Designing a nanobody against the UPF0201 protein KBH31_01360

The surface this nanobody covers is made of two helices and their neighboring loops on KBH31_01360, a UPF0201 protein from Methanomassiliicoccales. Exposed leucines lie there among arginines and acidic side chains. All structures and binding changes described here are computed predictions, not laboratory observations.

The target's sequence: MIVTAKARVFPTEDGEKVRRALLNIFPTAETAYDGDALVATARDLDRFREVLRNHRILDSARAVLLRGLSEDGLRFQLNKQAAFVGKVSFVEGGAPLGAIEVLVADDALEALIDDVAPRTVDGEVP

The starting nanobody's sequence: QVQLQESGGGLVQPGGSLRLSCTASESISSFIFIGWYRQISGKERELVARINERYGFEDYSDSVKGRFTITRDNTKNTVYLQMNSLKRGDTAVYYCNALVYISKKLRSIWGQGTQVTVSS

Structure prediction before any mutation:
């Protein structure tokens, strides 16, 4: 599994706050600039999974993740401001100051989705 | 080795209906997604509708929601696209597509396409 999370740092933004947003969701990531964007690279989704499960958004998260499947892997976008405060909020229509663009490469992406956002019963993970 | 064969395209008047079929050479229950894309002349292929077998999740483009319905018959390895309230803007080649793991990589497999023409 390779996780790449990329966020553009606009001239009006504090790059260290954008870095914090990335590391709040992907704390094991190594970060580096690529042009005007910060790129976080990790090999796990442990914190992302924890946030999804603790905040009872698993059914909506699962739908977004499934829509993100293609030959490229698993793609989805996160709200930068939510990530700065340690929350996961998905973006599906773009954002004025950009989003965190996440790409996950793995050889068993459905199993990964089952682990991260399992099917729920009455809003709870069984 | 996975092969997809579409049928059911044709000429229809605006407001009319068509049903497309896509039969797979293997069990569709093993696919990540199976469904339909279309290519409107001069444009890139775009998603129309697809269904995920594991969750039964249906993914529709906004332009067809409420008018098109994807269904499946796993015993026939077939998916159907019921297209109602057709508009001239729905004129396109419709391609069946399967998203599957081949040698541990996600791959798209495409049918040959079937022409749908909405014209009076």
């Amino acid at each position: 599994m390779i996780v790449t999370a990329k966020a553009r740092v606009f001239p009006t933004e504090d790059g260290e706050k954008v870095r914090r947003a990335l590391l709040n969701i992907f704390p094991t990531a190594e970060t580096a600039y690529d042009g005007d964007a910060l790129v976080a690279t990790a090999r796990d989704l442990d914190r992302f999974r924890e946030v999804l499960r603790n905040h009872r958004i698993l059914d909506s998260a699962r739908a977004v993740l499934l829509r993100g499947l293609s030959e490229d892997g698993l793609r989805f976008q996160l709200n930068k401001q939510a990530a700065f405060v340690g929350k996961v909020s998905f973006v599906e229509g773009g954002a004025p100051l950009g989003a965190i663009e996440v790409l996950v490469a793995d050889d068993a992406l459905e199993a990964l989705i089952d682990d991260v956002a399992p099917r729920t019963v009455d809003g709870e993970v069984p | 080795q996975v092969q997809l064969q579409e049928s059911g395209g044709g000429l229809v008047q605006p407001g009319g209906s068509l049903r497309l079929s896509c039969t797979a050479s293997e069990s569709i229950s093993s696919f990540i997604f199976i469904g339909w894309y279309r290519q409107i002349s001069g444009k890139e292929r775009e998603l129309v509708a697809r269904i995920n077998e594991r969750y039964g999740f249906e993914d529709y483009s906004d332009s067809v929601k409420g008018r098109f319905t994807i269904t499946r018959d796993n015993t026939k390895n077939t998916v159907y696209l019921q297209m109602n309230s057709l508009k001239r803007g729905d004129t396109a080649v419709y391609y069946c597509n399967a998203l599957v793991y081949i040698s541990k990589k996600l791959r798209s497999i495409w049918g040959q396409g079937t022409q749908v023409t909405v014209s009076s």

Residues are numbered sequentially along each chain, not by an antibody scheme. The nanobody's three binding loops are CDR1, CDR2 and CDR3.

In CDR3, the binder's Ser108 rests against target Glu71 and hydrogen-bonds to it through its own backbone. Does mutating serine 108 to aspartate bring about stronger binding than that of the starting design?

No, predicted binding weakens sharply, and the mutant has no reliable bound structure. A likely cause is repulsion between the new carboxylate and Glu71. Serine stays.

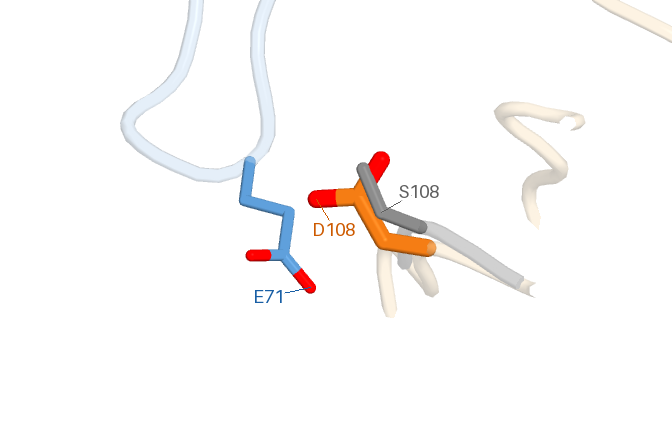
Serine 108 to aspartate, overlaid on the earlier design's pose near target Glu71, with the old side chain gray, the new one orange and the target blue. Throughout, dashed lines are the polar contacts of just the one model drawn; the discussion ignores those that don't recur across predictions.

The binder's Leu106, also in CDR3, only grazes target Ser70, Glu71 and Leu109. Would leucine 106 to glutamine be a step backward?

Yes, computed binding becomes far worse, and the nanobody cannot be placed with confidence. Such light contacts hardly explain the loss, though a nonpolar side chain may help shape the loop. The mutation is dropped.

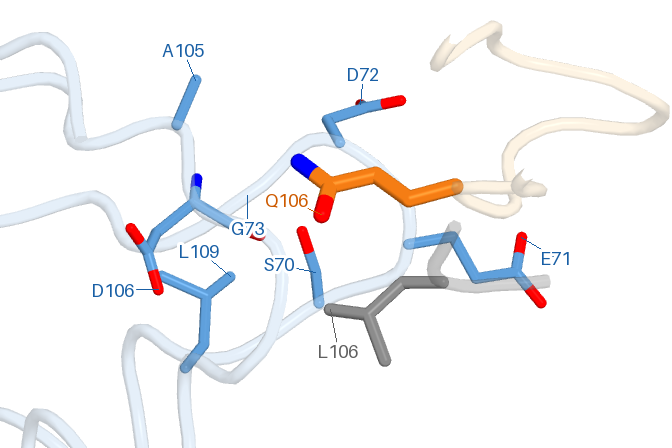
Leucine 106 to glutamine, with target residues including Ser70, Glu71 and Leu109.

Phe31, in CDR1, has no lasting contact with the target. What does phenylalanine 31 to methionine do to binding?

Nothing notable; predicted binding holds steady. Methionine makes no lasting contact either, which probably explains the tie. Other contacts shift a little, with binder Tyr55 reaching target Ile113, for example. Phenylalanine is retained.

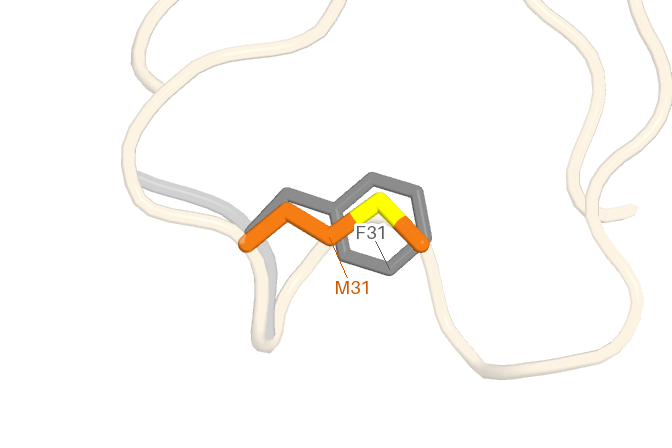
Phenylalanine 31 to methionine, with no target residue near enough to draw.

Consider again the binder's Leu106, which brushes target Ser70, Glu71 and Leu109. Does the leucine 106 to lysine mutant outperform the starting design?

No, it is predicted to underperform by a wide margin, with no dependable placement on the target. Lysine could in principle pair with Glu71, yet it fares as glutamine does. The two results suggest that leucine's hydrophobic character matters, and it stays.

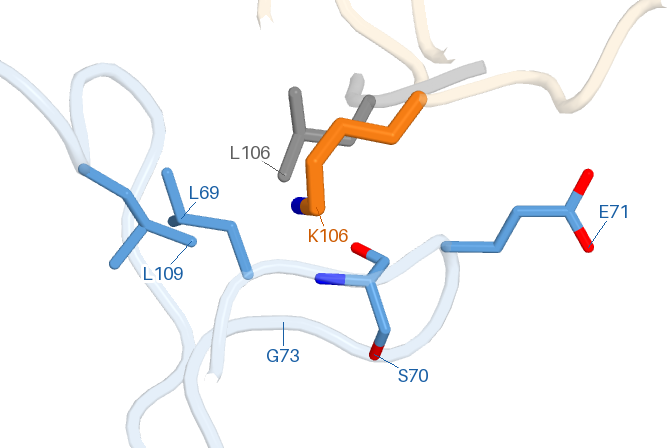
Leucine 106 to lysine, with target Leu69, Ser70, Glu71, Gly73 and Leu109.

Asp59, in CDR2, lies against target Arg67. Is there any binding penalty from aspartate 59 to glutamate?

None is predicted, and no bonus either. Glutamate also lies against Arg67, so keeping the negative charge appears to make the extra length tolerable. The starting design remains the best so far.

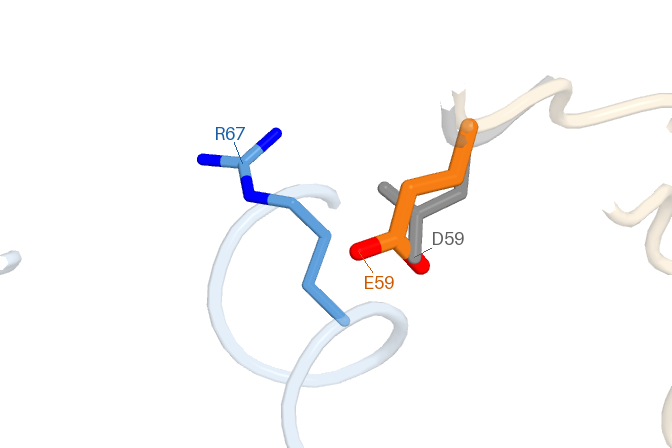
Aspartate 59 to glutamate, beside target Arg67.

Leu99, in CDR3, presses against target Leu69 and Ser70. Might leucine 99 to arginine make the nanobody a weaker binder?

Yes, a much weaker one by prediction, and no trustworthy complex emerges. Arginine presumably replaces a leucine-to-leucine contact with a long, charged group that is costly to shield from water. Leucine is kept.

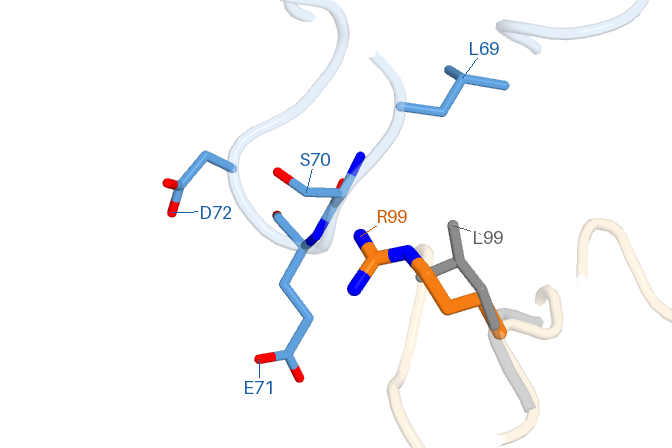
Leucine 99 to arginine, overlaid on the earlier design's pose, with target Leu69, Ser70, Glu71 and Asp72.

In CDR2, Asn52 hydrogen-bonds to target Glu110, while Tyr55 touches target Arg62, Leu66 and Arg119 and hydrogen-bonds to Asp114. Val100, in CDR3, has no steady partner on the target. Do asparagine 52 to alanine, tyrosine 55 to glutamine and valine 100 to leucine together bring about stronger binding than the starting design's?

Yes, stronger binding is predicted, and all three mutations are carried forward. Gln55 hydrogen-bonds to target Arg62 and Glu110 and still touches Leu66, while Ala52 and Leu100 make no lasting contact. Binder Leu106 settles against target Glu71 and Gly73, though binder Arg54 loses its salt bridge to Asp114. Glutamine's amide both donates and accepts hydrogen bonds, which may suit this patch of mixed charge, but no single mutation can be given the credit.

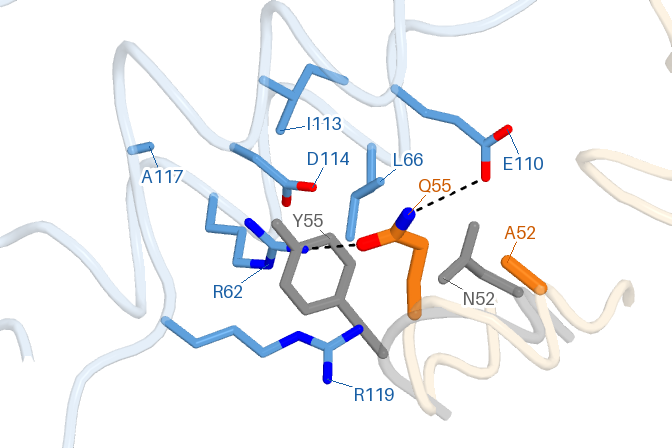
Tyrosine 55 to glutamine and asparagine 52 to alanine, with target residues including Arg62, Leu66, Glu110 and Asp114.

The binder's Gln55 now meets target Arg62, Leu66 and Glu110. In CDR3, Tyr101 hydrogen-bonds to the target backbone at Asp106, Ala108 and Leu109, and both it and Lys104 lean on target Asp107. Would combining glutamine 55 to isoleucine, tyrosine 101 to arginine and lysine 104 to glycine be a step backward?

Yes, modelled binding falls far below that of the best design so far, and the binding geometry becomes uncertain. Isoleucine cannot make glutamine's side-chain hydrogen bonds, and arginine may not fit where tyrosine does, but the effects cannot be separated. None is kept.

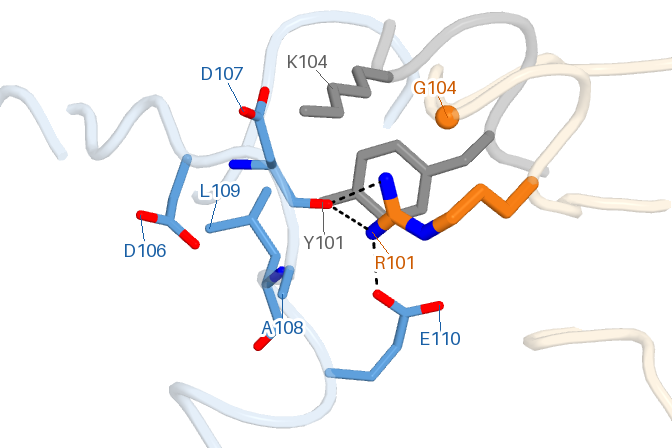
Tyrosine 101 to arginine and lysine 104 to glycine, with the target stretch from Asp106 to Glu110.

Phe57, in CDR2, covers target Ala63, Leu66 and Arg67, near where binder Gln55 bonds to Arg62 and Glu110. What do glutamine 55 to phenylalanine and phenylalanine 57 to valine do to binding?

They greatly weaken predicted binding, leaving no convincing bound arrangement. The loss could come from removing the amide at 55, from shrinking the nonpolar cover over the target helix, or from both. The pair is discarded.

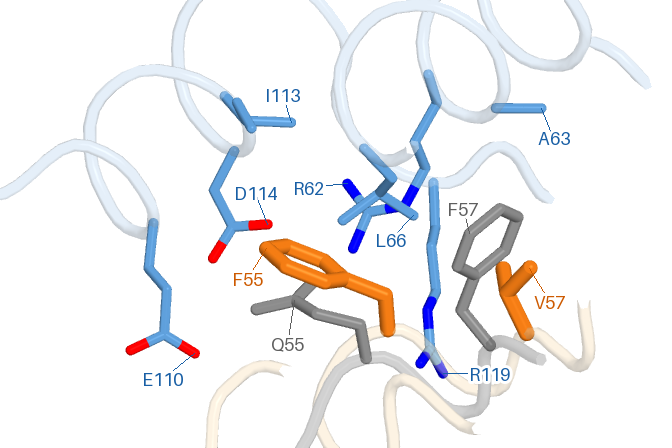
Glutamine 55 to phenylalanine and phenylalanine 57 to valine, with target residues including Arg62, Ala63, Leu66 and Glu110.

Phe33, in CDR1, sits on target Leu66 and Leu69. In CDR2, Arg50 hydrogen-bonds to the target backbone at Arg67 and Leu69, and Gln55 links target Arg62 and Glu110. Does a mutant with phenylalanine 33 to tryptophan, arginine 50 to methionine and glutamine 55 to aspartate outperform the best design so far?

No, it underperforms badly in the prediction and has no reliable pose. Tryptophan may crowd the leucines, methionine lacks arginine's hydrogen-bond donors, and aspartate may repel Glu110. Any of these could be responsible, and all are dropped.

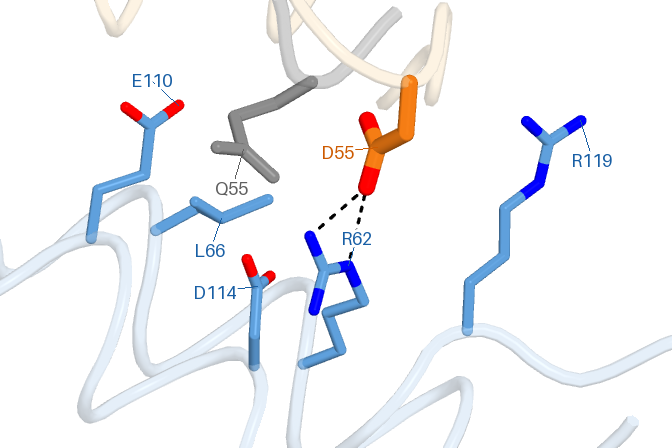
Glutamine 55 to aspartate, with target Arg62, Leu66, Glu110, Asp114 and Arg119.

Arg54, in CDR2, forms a salt bridge with target Glu110 and bonds through its backbone to target Arg119, which binder Gly56 scarcely reaches. Is there any binding penalty from arginine 54 to lysine together with glycine 56 to glutamate?

None; the prediction shows a bonus, and this mutant becomes the best design so far. Lys54 preserves both of arginine's interactions, and Glu56 meets Arg119 in a new salt bridge, although binder Lys104 slips away from target Asp107. The added charge pair is a plausible source of the gain, but neither mutation is tested alone.

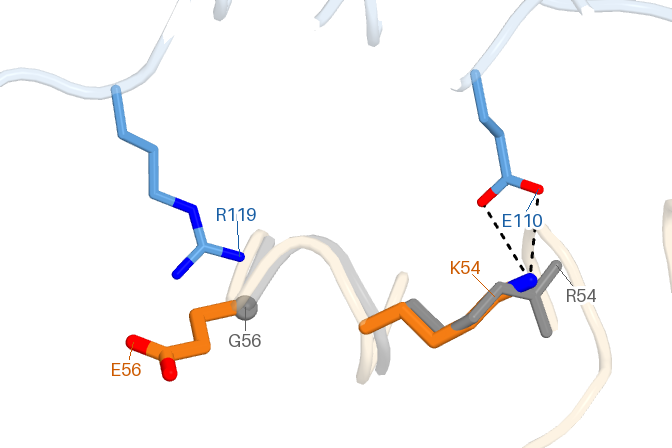
Arginine 54 to lysine and glycine 56 to glutamate, with target Glu110 and Arg119.

The binder's Gln55 still contacts target Arg62, Leu66 and Glu110, its Glu56 pairs with Arg119, and its Lys104 just skims Asp107. Might glutamine 55 to tryptophan, glutamate 56 to leucine and lysine 104 to histidine together make it a weaker binder?

Yes, it is computed to be far weaker, with its position on the target in doubt. Two bulky hydrophobic groups probably suit the charged patch poorly, though the histidine may also contribute. The mutant is set aside.

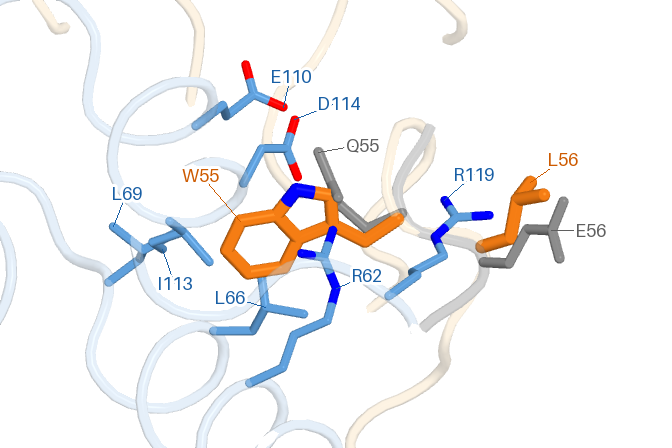
Glutamine 55 to tryptophan and glutamate 56 to leucine, overlaid on the earlier design's pose, with target residues including Arg62, Glu110 and Arg119.

Ile32, in CDR1, rests on target Glu110. Does isoleucine 32 to methionine bring about stronger binding?

No; predicted binding about matches that of the best design so far. Methionine keeps the Glu110 contact and also reaches target Leu69, but binder Lys54 loses its salt bridge to Glu110. The gain and loss may cancel, and isoleucine stays.

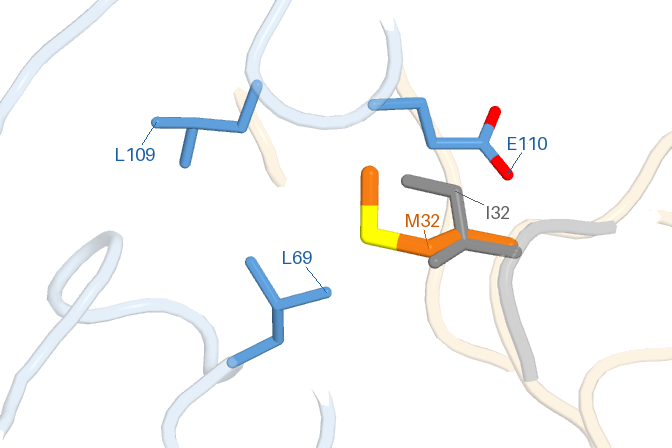
Isoleucine 32 to methionine, with target Leu69, Leu109 and Glu110.

The binder's Ser108 still bonds through its backbone to target Glu71. Would serine 108 to histidine be a step backward?

Yes, modelled binding worsens. Histidine keeps that bond and lies against Glu71, but binder Arg50 loses its bond to target Leu69, Lys54 its bond to Arg119, and Leu99 its contact with Glu71. The larger side chain may nudge the nanobody out of position. Serine is retained.

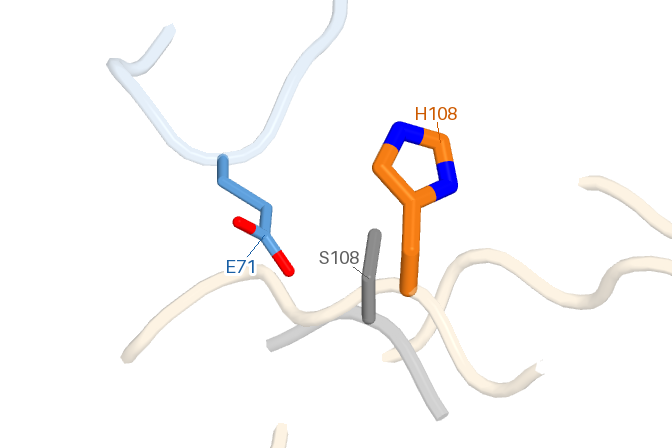
Serine 108 to histidine, beside target Glu71.

Ser103, in CDR3, makes no consistent contact with the target. What does serine 103 to glycine do to binding?

It strengthens predicted binding, and the mutation is kept. Glycine has no steady contact either, but neighboring Lys104 returns to target Asp107. Glycine allows backbone angles that other residues resist, so it may let the loop turn more comfortably.

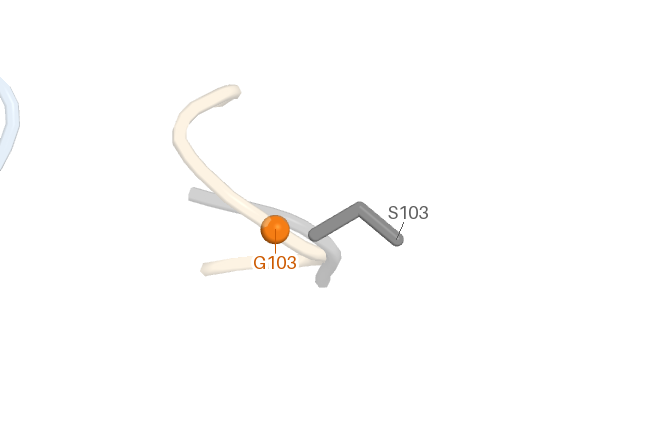
Serine 103 to glycine, with no target residue close enough to draw.

This last mutant is the best design overall, with a confidently modelled interface and far better predicted binding than the start. It carries asparagine 52 to alanine, arginine 54 to lysine, tyrosine 55 to glutamine, glycine 56 to glutamate, valine 100 to leucine and serine 103 to glycine.

Its sequence: QVQLQESGGGLVQPGGSLRLSCTASESISSFIFIGWYRQISGKERELVARIAEKQEFEDYSDSVKGRFTITRDNTKNTVYLQMNSLKRGDTAVYYCNALLYIGKKLRSIWGQGTQVTVSS

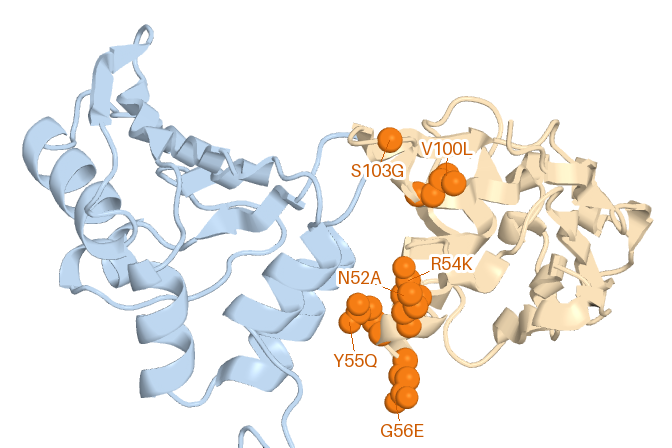
The final complex, with the target pale blue, the binder pale orange and the side chains that differ from the start as orange spheres.

What, then, does this target want from a binder? The predictions favor hydrophobic cover for target Leu66 and Leu69, supplied by binder Phe33, Phe57 and Leu99, with Leu106 nearby. They also favor hydrogen bonds to the target backbone from binder Arg50 and Tyr101. The charged residues around this core appear to suit polar partners: binder Lys54 for Glu110, Gln55 for Arg62, an acid at 59 for Arg67, and Lys104 for Asp107. Binder Glu56 may help by pairing with Arg119, though that bridge is not among the final design's steady contacts. Small residues are favored at binder positions 103 and 108.

The predictions argue against a polar or charged replacement for binder Leu106, arginine at 99, and aspartate or histidine at 108. Isoleucine, phenylalanine, tryptophan and aspartate at 55 also call for caution, although each is tried only alongside other mutations.